Interviewer: The target is a DUF1871 family protein from Bdellovibrio sp. Its site is a mostly helical surface with adjoining loops, mixing charged and hydrophobic side chains. The binder is an antibody Fv.

The target sequence is: MKANDEVKNILMNDWDPIGIKANAKAKAEYDQYALRIVGMLYNGTTLDKLVKYLDSVVTEDLGLPSNRNKSIEVSKKLLAINL

The starting design is: VH: EVQLVQSGPELKKPGASVKVSCKASGYFFIIFAMNWVRQAPGQGLEWMGWISTYTGKPTYADDFKGRFVFSLDTSVSTAYLQISSLKAEDTAVYYCERPGPNNNWGQGTLVTVSS VL: DIQVTQSPSSLSASVGDRVTITCITSTDVGENLNWYQQKPGKVPKLLISGAFFLEPGVPSRFSGSGSGTDFTLTISSLQPEDVATYYCLQKKNGRRTFGQGTKVEIK

Predicted complex (target, then binder):
């Protein structure tokens, strides 16, 4: 799906909180987050909901400190995708 | 195919120590944190805490500060739970759990503490 | 820390019945609420994440709703294989709290 590919690219190139974009063996690790985000976009999500989701992934799944500024930047790019 | 395989059951006496292992496969270990969850016989789930596999920094729930230690060996994609000075009330099944997409649980490790 | 109260503690219903389970948190957790199913003798299984997102492979008779402090898990038509204990989990500020569990049985 075109939207799914755009979301995957944003997550790998602009978000990438673990820093895995140069690791060819790890490129699929964000794909399930991309599927969730595509679902959110098609259901009419908001900037605030995307920011909270991305920040919660960083802190709750990845065990890293919050990076709210990055979550805001990435969420704006995600909302700009033409569905 | 995220898999978490835990070490086998343990029978221990009060005052002893135990180390439970949780070997991960099917994903890159350092991407996702590892949770530890306790379930005493016939009881509900209790979150014990977690460890960042990227930084190695543990976080413990308040009731699990002290005798409980989380650690890692990233070279073999394994998380560990060590319990010291075992008490009868430590008898429980201990689970490791990987959060996020493709969430999965280890099969559980029964630790029995009996005199 | 954040307290989580789950109700009822147990229920018994007939096949085909609509079942609801509630979870109330002591503070606003937004949508950071998961639901787990634990069948007898089995490990827990994640059913719903983010209050309402159905995990892959979970039957569509399961749904979640709510945000903030009040959350509901619904089984629209109870099936024999749904006999289990259900737990909610809040996840906020790097900490987690399970509800006490709801044991679901068939009459």
């Amino acid at each position: 799906m075109k939207a799914n590919d755009e979301v995957k690219n944003i997550l790998m190139n602009d978000w990438d909180p673990i820093g895995i974009k140069a690791n060819a063996k790890a490129k699929a690790e964000y794909d399930q987050y991309a599927l969730r985000i595509v679902g959110m976009l098609y259901n009419g999500t908001t900037l605030d909901k995307l920011v909270k989701y991305l920040d919660s992934v960083v802190t709750e799944d990845l065990g890293l400190p919050s990076n709210r500024n990055k979550s805001i930047e990435v969420s704006k790019k995600l909302l700009a995708i033409n569905l | 195919e995220v898999q978490l395989v835990q070490s086998g059951p343990e029978l221990k006496k009060p005052g002893a120590s135990v180390k439970v292992s949780c070997k991960a496969s099917g994903y890159f270990f350092i991407i996702f944190a590892m949770n530890w969850v306790r379930q005493a016989p016939g009881q509900g789930l209790e979150w014990m805490g977690w460890i960042s596999t990227y930084t190695g920094k543990p976080t413990y729930a308040d009731d699990f500060k002290g005798r409980f230690v989380f650690s890692l060996d990233t070279s073999v994609s394994t998380a560990y739970l060590q319990i010291s000075s075992l008490k009868a009330e430590d008898t429980a099944v201990y689970y490791c759990e990987r959060p996020g997409p493709n969430n999965n649980w280890g099969q559980g490790t029964l630790v029995t503490v009996s005199s | 820390d954040i307290q989580v109260t789950q109700s009822p503690s147990s229920l018994s219903a007939s096949v085909g019945d609509r079942v609801t389970i509630t979870c109330i948190t002591s503070t606003d957790v937004g949508e950071n609420l998961n639901w787990y199913q634990q069948k007898p003798g089995k490990v827990p299984k994640l059913l719903i994440s983010g209050a309402f997102f159905l995990e892959p492979g979970v039957p569509s008779r399961f749904s979640g709703s709510g945000s903030g402090t009040d959350f509901t898990l619904t089984i629209s038509s109870l099936q024999p294989e749904d006999v289990a204990t259900y737990y909610c989990l809040q996840k906020k500020n790097g900490r987690r709290t399970f509800g006490q569990g709801t044991k679901v049985e068939i009459k």

How do the two fit together?

Designer: The structures and outcomes here are all computed, so treat them as plausible estimates that no measurement has confirmed. H: and L: mark the binder's heavy and light chains, target residues have no prefix, and each chain is numbered sequentially.

In CDR-H1, H:Phe28 lies against Ala26 and Glu29, H:Ile31 against Ile18, Ile20 and Glu29, and H:Phe32 against Tyr33, Asp61 and Leu62. CDR-H2 covers the target loop at Gly63 and Leu64, while CDR-H3 meets Gln32, Tyr33 and Asp61. The light chain engages Arg36 and Glu60. Each mutant is built on the best design so far, the incumbent, and compared with it.

Interviewer: What does H:Y27G do in CDR-H1?

Designer: It is predicted to weaken binding, so the starting design stays. The tyrosine only brushes Glu29, and glycine has no lasting contact. Nearby, H:Phe28 gains contact with Asn23 but loses its backbone hydrogen bond to Glu29. H:Ile31 also leaves Ile20, and L:Lys91 leaves Glu60. The tyrosine may support the loop's shape in a way flexible glycine cannot.

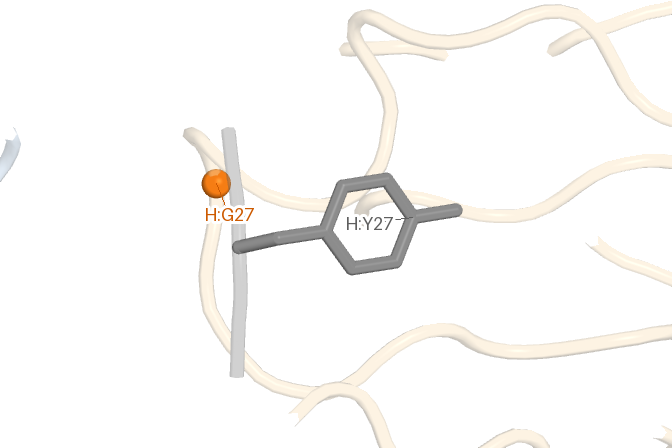
H:Y27G, with the old binder overlaid on the new pose, has the old side chain in gray and the new in orange, while target residues, blue in close-ups, are too distant to appear. In every panel, a dashed line is a polar contact in that particular model; the text follows the consensus of the predictions, so the two can differ.

Interviewer: What about H:S52N in CDR-H2 with L:E31S in CDR-L1?

Designer: Predicted affinity is far lower, and both are dropped. In the incumbent, H:Ser52 sits against Gly63 and hydrogen-bonds to its backbone, while L:Glu31 grazes Lys49. The mutant cannot be placed reliably on the target. Asparagine may fit poorly so close to the backbone, but the two changes cannot be separated.

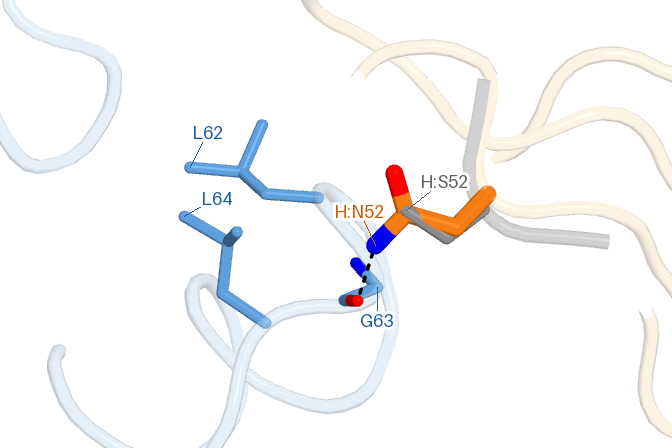
H:S52N is shown beside target residues Leu62, Gly63 and Leu64.

Interviewer: And H:I31W in CDR-H1 with H:Y54I in CDR-H2?

Designer: This mutant is expected to be a much weaker binder and is set aside. H:Ile31 and H:Tyr54 together cover the hydrophobic patch of Ile18, Ile20 and Leu64. With both replaced, no dependable bound arrangement emerges. Tryptophan could crowd the patch, or isoleucine could lack the tyrosine's reach, but there are no new contacts to judge by.

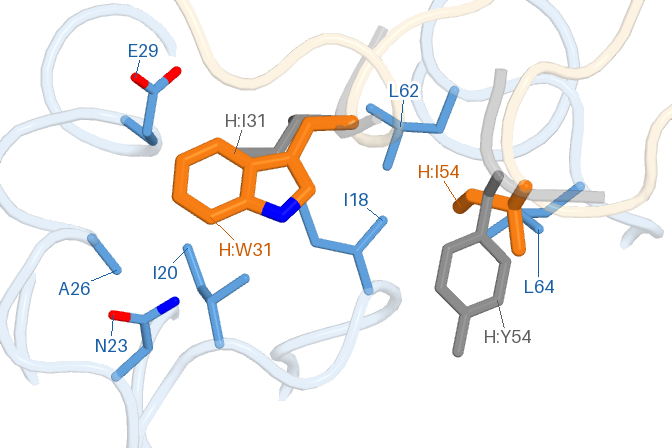
H:I31W and H:Y54I appear with target residues including Ile18, Ile20, Glu29 and Leu64.

Interviewer: How does H:G100M fare in CDR-H3?

Designer: Predicted affinity is lower, so glycine stays. It makes only glancing contact with Tyr33 and Asp61, whereas the methionine's backbone hydrogen-bonds to Tyr33. That gain does not explain the outcome. Possibly the loop needs glycine's conformational freedom between its flanking prolines.

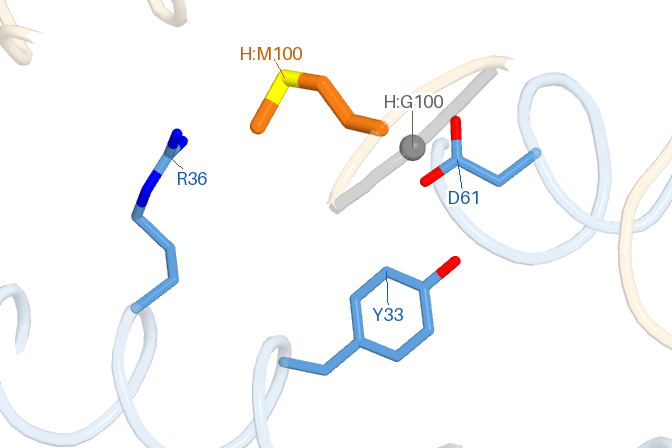
H:G100M is drawn with Tyr33, Arg36 and Asp61 of the target.

Interviewer: And the neighboring change, H:P99G?

Designer: It is predicted to weaken binding and is not kept. Proline rests against Asp61, which glycine hardly reaches. Removing the ring takes away packing surface and probably loosens the loop.

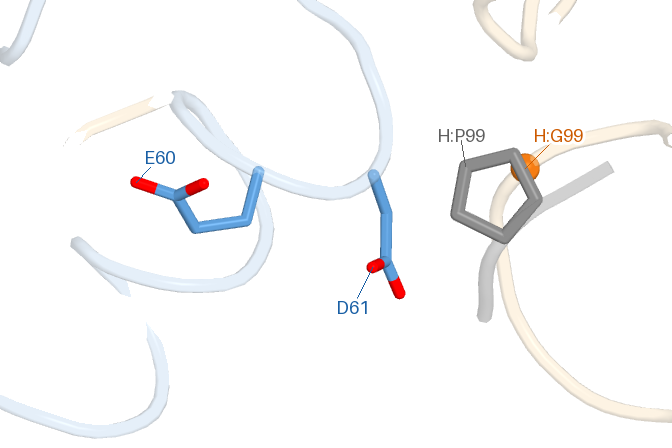
H:P99G is shown near target residues Glu60 and Asp61.

Interviewer: What happens with L:G30E in CDR-L1?

Designer: The mutant is expected to be a stronger binder and becomes the incumbent. Glycine has no persistent contact here, but glutamate lies along Lys52 and forms a salt bridge with it. As the only change, it earns the credit, most likely by offering that lysine an opposite charge.

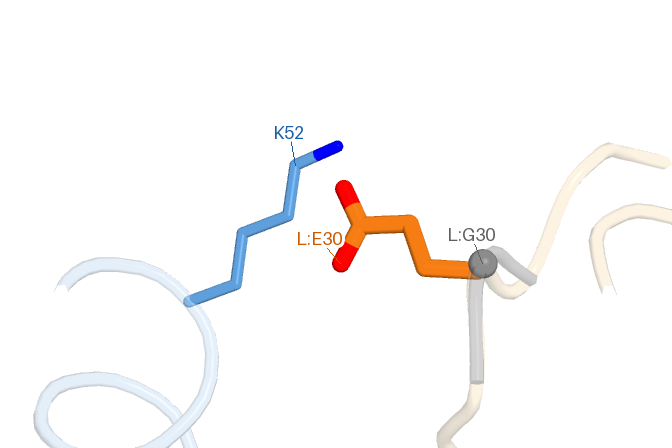
L:G30E appears with the target's Lys52.

Interviewer: What does L:G94Q do in CDR-L3?

Designer: Predicted affinity is essentially unchanged, so the incumbent stands. Glutamine keeps the backbone hydrogen bond to Glu60, leans on Thr59, and hydrogen-bonds to the backbones of Thr59 and Leu64. However, H:Ser52 loses its hydrogen bond to Gly63, and L:Arg96 its salt bridge with Glu60. The gains and losses seem to cancel.

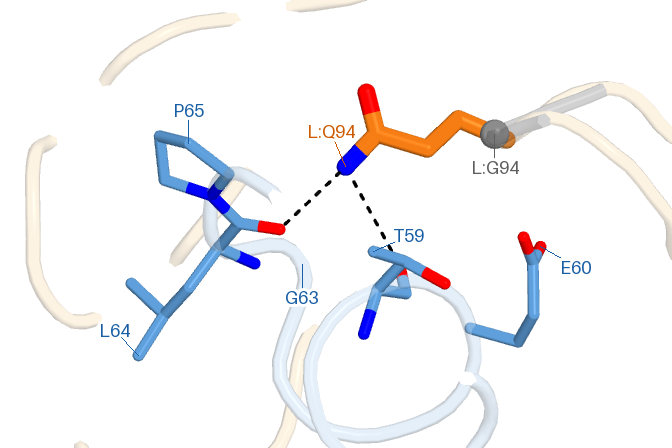
L:G94Q is drawn among target residues Thr59, Glu60, Gly63, Leu64 and Pro65.

Interviewer: How about H:S52Y with L:F53Q, in CDR-H2 and CDR-L2?

Designer: Together they are predicted to weaken binding greatly, and neither is retained. H:Tyr52 spreads over Leu62, Gly63 and Leu64 without serine's hydrogen bond, and H:Tyr54 loses its hold on Ile18 and Leu64. That suggests the new ring displaces its neighbor. Meanwhile, L:Gln53 only skims Arg36, where phenylalanine covers Arg36 and Met40. Either change could account for the drop.

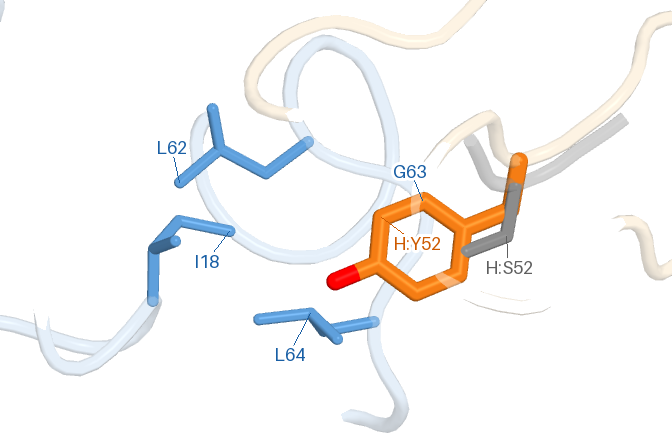
H:S52Y is shown with target residues Ile18, Leu62, Gly63 and Leu64.

Interviewer: What comes of H:I30T in CDR-H1 with L:K91R in CDR-L3?

Designer: Predicted affinity is higher, and both carry forward. In the incumbent, L:Lys91 has only faint contact with Glu60 and Asp61. Arginine, with its longer reach and broad charged tip, forms a salt bridge with Asp61. H:Thr30 just grazes Ile18, as isoleucine does, and L:Phe53 loses contact with Met40. The salt bridge is the likelier cause, though no mutant isolates it.

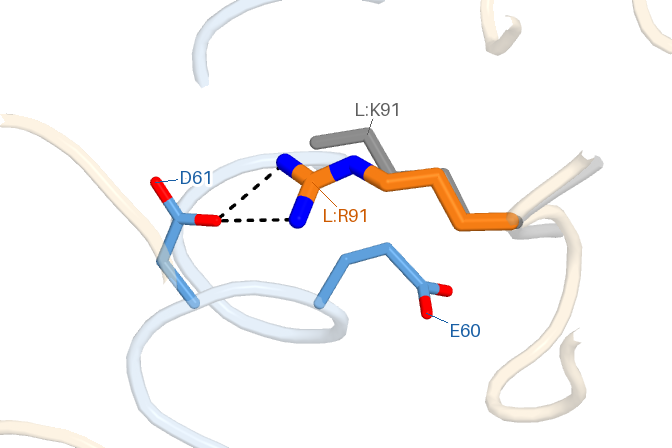
L:K91R appears beside Glu60 and Asp61 of the target.

Interviewer: And H:S52T with H:Y54R, both in CDR-H2?

Designer: The pair is predicted to strengthen binding and joins the incumbent. Threonine preserves serine's hydroxyl, its fit against Gly63 and its hydrogen bond to that backbone. Arginine covers Ile18 and Leu64 as tyrosine does, presumably with its hydrocarbon stem, and adds a hydrogen bond to the backbone of Ile18. L:Arg91 also settles against Glu60. The pair may succeed because it adds contacts while preserving the existing ones.

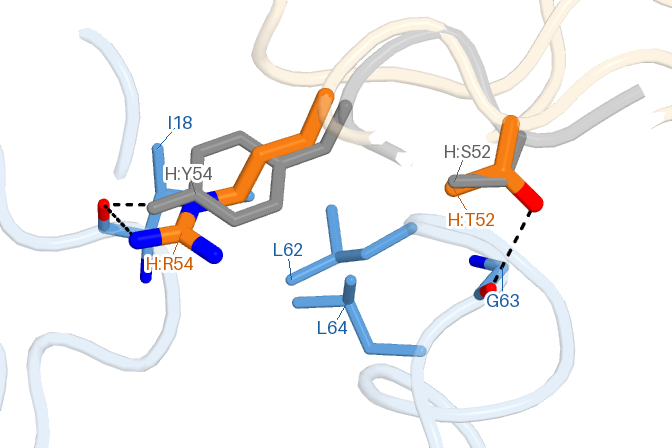
H:Y54R and H:S52T are drawn with target residues Ile18, Leu62, Gly63 and Leu64.

Interviewer: What about H:W50H in CDR-H2 with L:F53Y in CDR-L2?

Designer: This is expected to be a stronger binder, and it takes over as incumbent. The contacts do not show why. Tryptophan lies against Glu60 and Gly63, while the smaller histidine scarcely meets Gly63. L:Tyr53 rests on Arg36 just as phenylalanine does. Elsewhere, the salt bridge from L:Glu55 to Arg36 goes, as does the packing of H:Phe28 on Asn23 and L:Arg91 on Glu60.

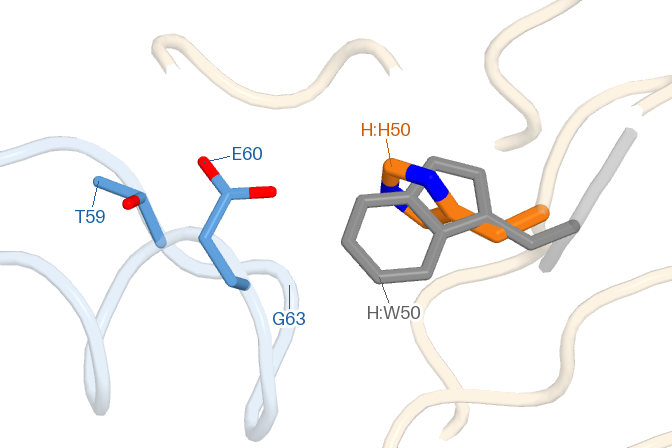
H:W50H is shown near target residues Thr59, Glu60 and Gly63.

Interviewer: How do H:I31S and L:N32V fare, in CDR-H1 and CDR-L1?

Designer: Predicted affinity is lower, so neither stays. Small, polar serine gives up isoleucine's close fit against Ile18, Ile20 and Glu29, while valine sits more snugly on Ser56 than asparagine does. L:Glu55 regains its salt bridge with Arg36, and L:Arg91 and L:Arg96 gain contacts with Glu60. But L:Glu30 loses its salt bridge, and the backbone hydrogen bonds from H:Phe28 to Glu29 and L:Asn93 to Glu60 disappear. Uncovering the hydrophobic patch plausibly contributes, though the valine may share the blame.

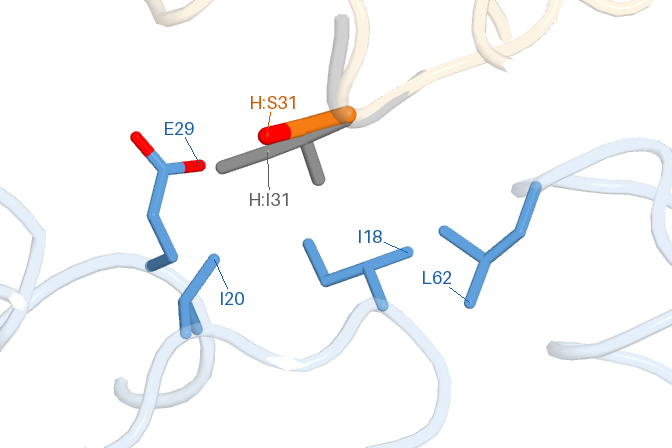
H:I31S appears with target residues Ile18, Ile20, Glu29 and Leu62.

Interviewer: What happens with H:F28E in CDR-H1 and H:P101W in CDR-H3?

Designer: They are predicted to weaken binding, and the incumbent holds. Phenylalanine lies across Lys25, Ala26 and Glu29, with a backbone hydrogen bond to Glu29. Glutamate only brushes that area and brings a like charge near Glu29. Tryptophan keeps proline's contacts with Gln32 and Tyr33 and adds a hydrogen bond to the Glu29 backbone. Losing the phenylalanine looks more costly, but that is an inference.

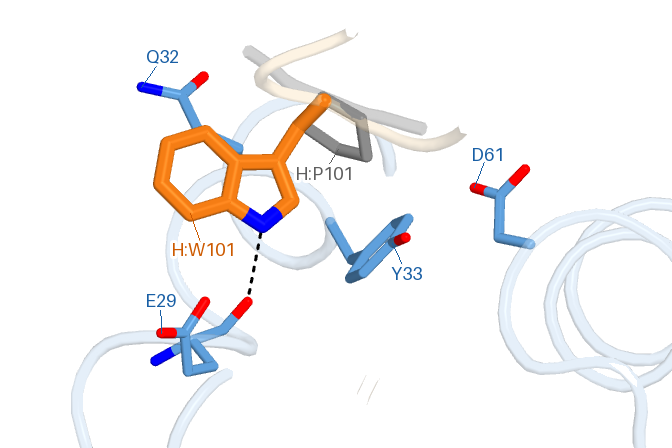
H:P101W is drawn among target residues Glu29, Gln32, Tyr33 and Asp61.

Interviewer: And H:F32P in CDR-H1 with H:H50N in CDR-H2?

Designer: The result is expected to be a weaker binder and is discarded. Phenylalanine nestles against Tyr33, Asp61 and Leu62, whereas proline keeps only marginal contact with the latter two and may distort the backbone. Asparagine loses histidine's light touch on Gly63. L:Glu55 recovers its salt bridge with Arg36, apparently without making up for the pair.

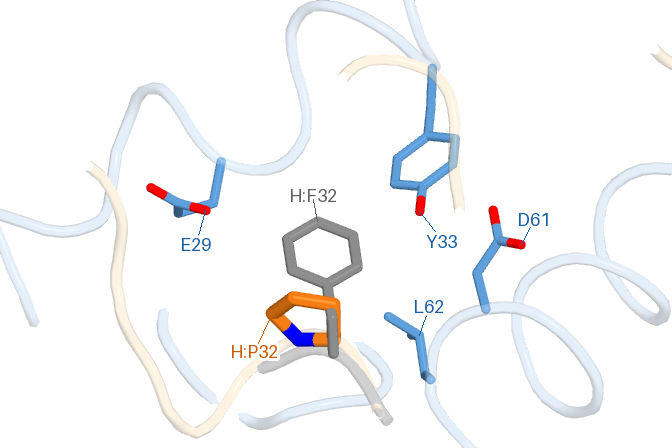
H:F32P is shown with target residues Glu29, Tyr33, Asp61 and Leu62.

Interviewer: What does L:E55D do in CDR-L2?

Designer: Predicted affinity is about the same, and glutamate stays. In this incumbent it hardly reaches Arg36, and the shorter aspartate has no stable contact, so there seems to be little to lose.

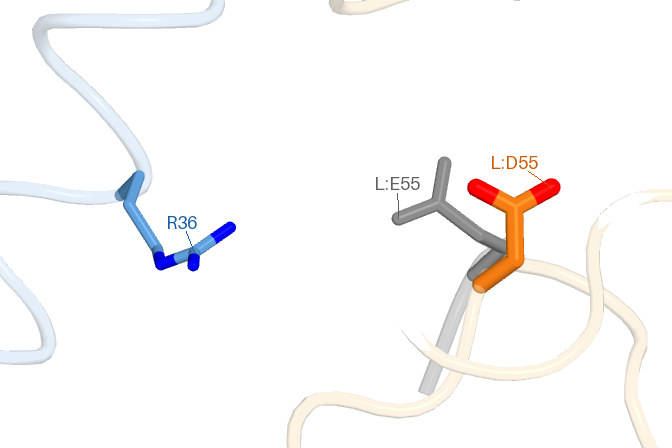
L:E55D appears beside the target's Arg36.

Interviewer: Which design comes out best overall?

Designer: The one carrying H:I30T, H:W50H, H:S52T, H:Y54R, L:G30E, L:F53Y and L:K91R. Its predicted affinity is far higher than the starting design's, and its interface is modelled with confidence.

Its sequence is: VH: EVQLVQSGPELKKPGASVKVSCKASGYFFTIFAMNWVRQAPGQGLEWMGHITTRTGKPTYADDFKGRFVFSLDTSVSTAYLQISSLKAEDTAVYYCERPGPNNNWGQGTLVTVSS VL: DIQVTQSPSSLSASVGDRVTITCITSTDVEENLNWYQQKPGKVPKLLISGAFYLEPGVPSRFSGSGSGTDFTLTISSLQPEDVATYYCLQRKNGRRTFGQGTKVEIK

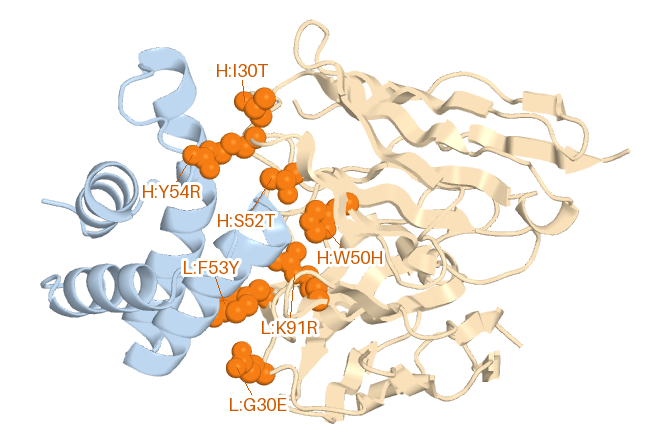
The whole final complex shows the target in pale blue, the binder in pale orange, and side chains that differ from the start as orange spheres.

Interviewer: So what does this target want from a binder?

Designer: The predictions favor a hydrophobic CDR-H1, with H:Phe28 on the helix around Ala26, H:Ile31 on Ile18 and Ile20, and H:Phe32 against Tyr33 and Leu62. In CDR-H2, they favor a small hydroxyl side chain at H:52 for the Gly63 backbone, and a long one at H:54 to span Ile18 and Leu64. On the light chain, they favor complementary charges, L:Glu30 for Lys52 and L:Arg91 for Asp61, plus an aromatic ring at L:53 against Arg36. Hydrogen bonds from H:Ala33 to Asp61, L:Ser49 to Arg36 and CDR-L3 to Glu60 complete the interface.

They disfavor glycine in place of H:Tyr27 or H:Pro99, and methionine in place of H:Gly100. They also argue against bulk at H:52 and against stripping CDR-H1 of its hydrophobic contacts, though these lessons, like most of the side-chain preferences, rest on paired changes. A new contact is best judged alongside what the rest of the interface gives up for it.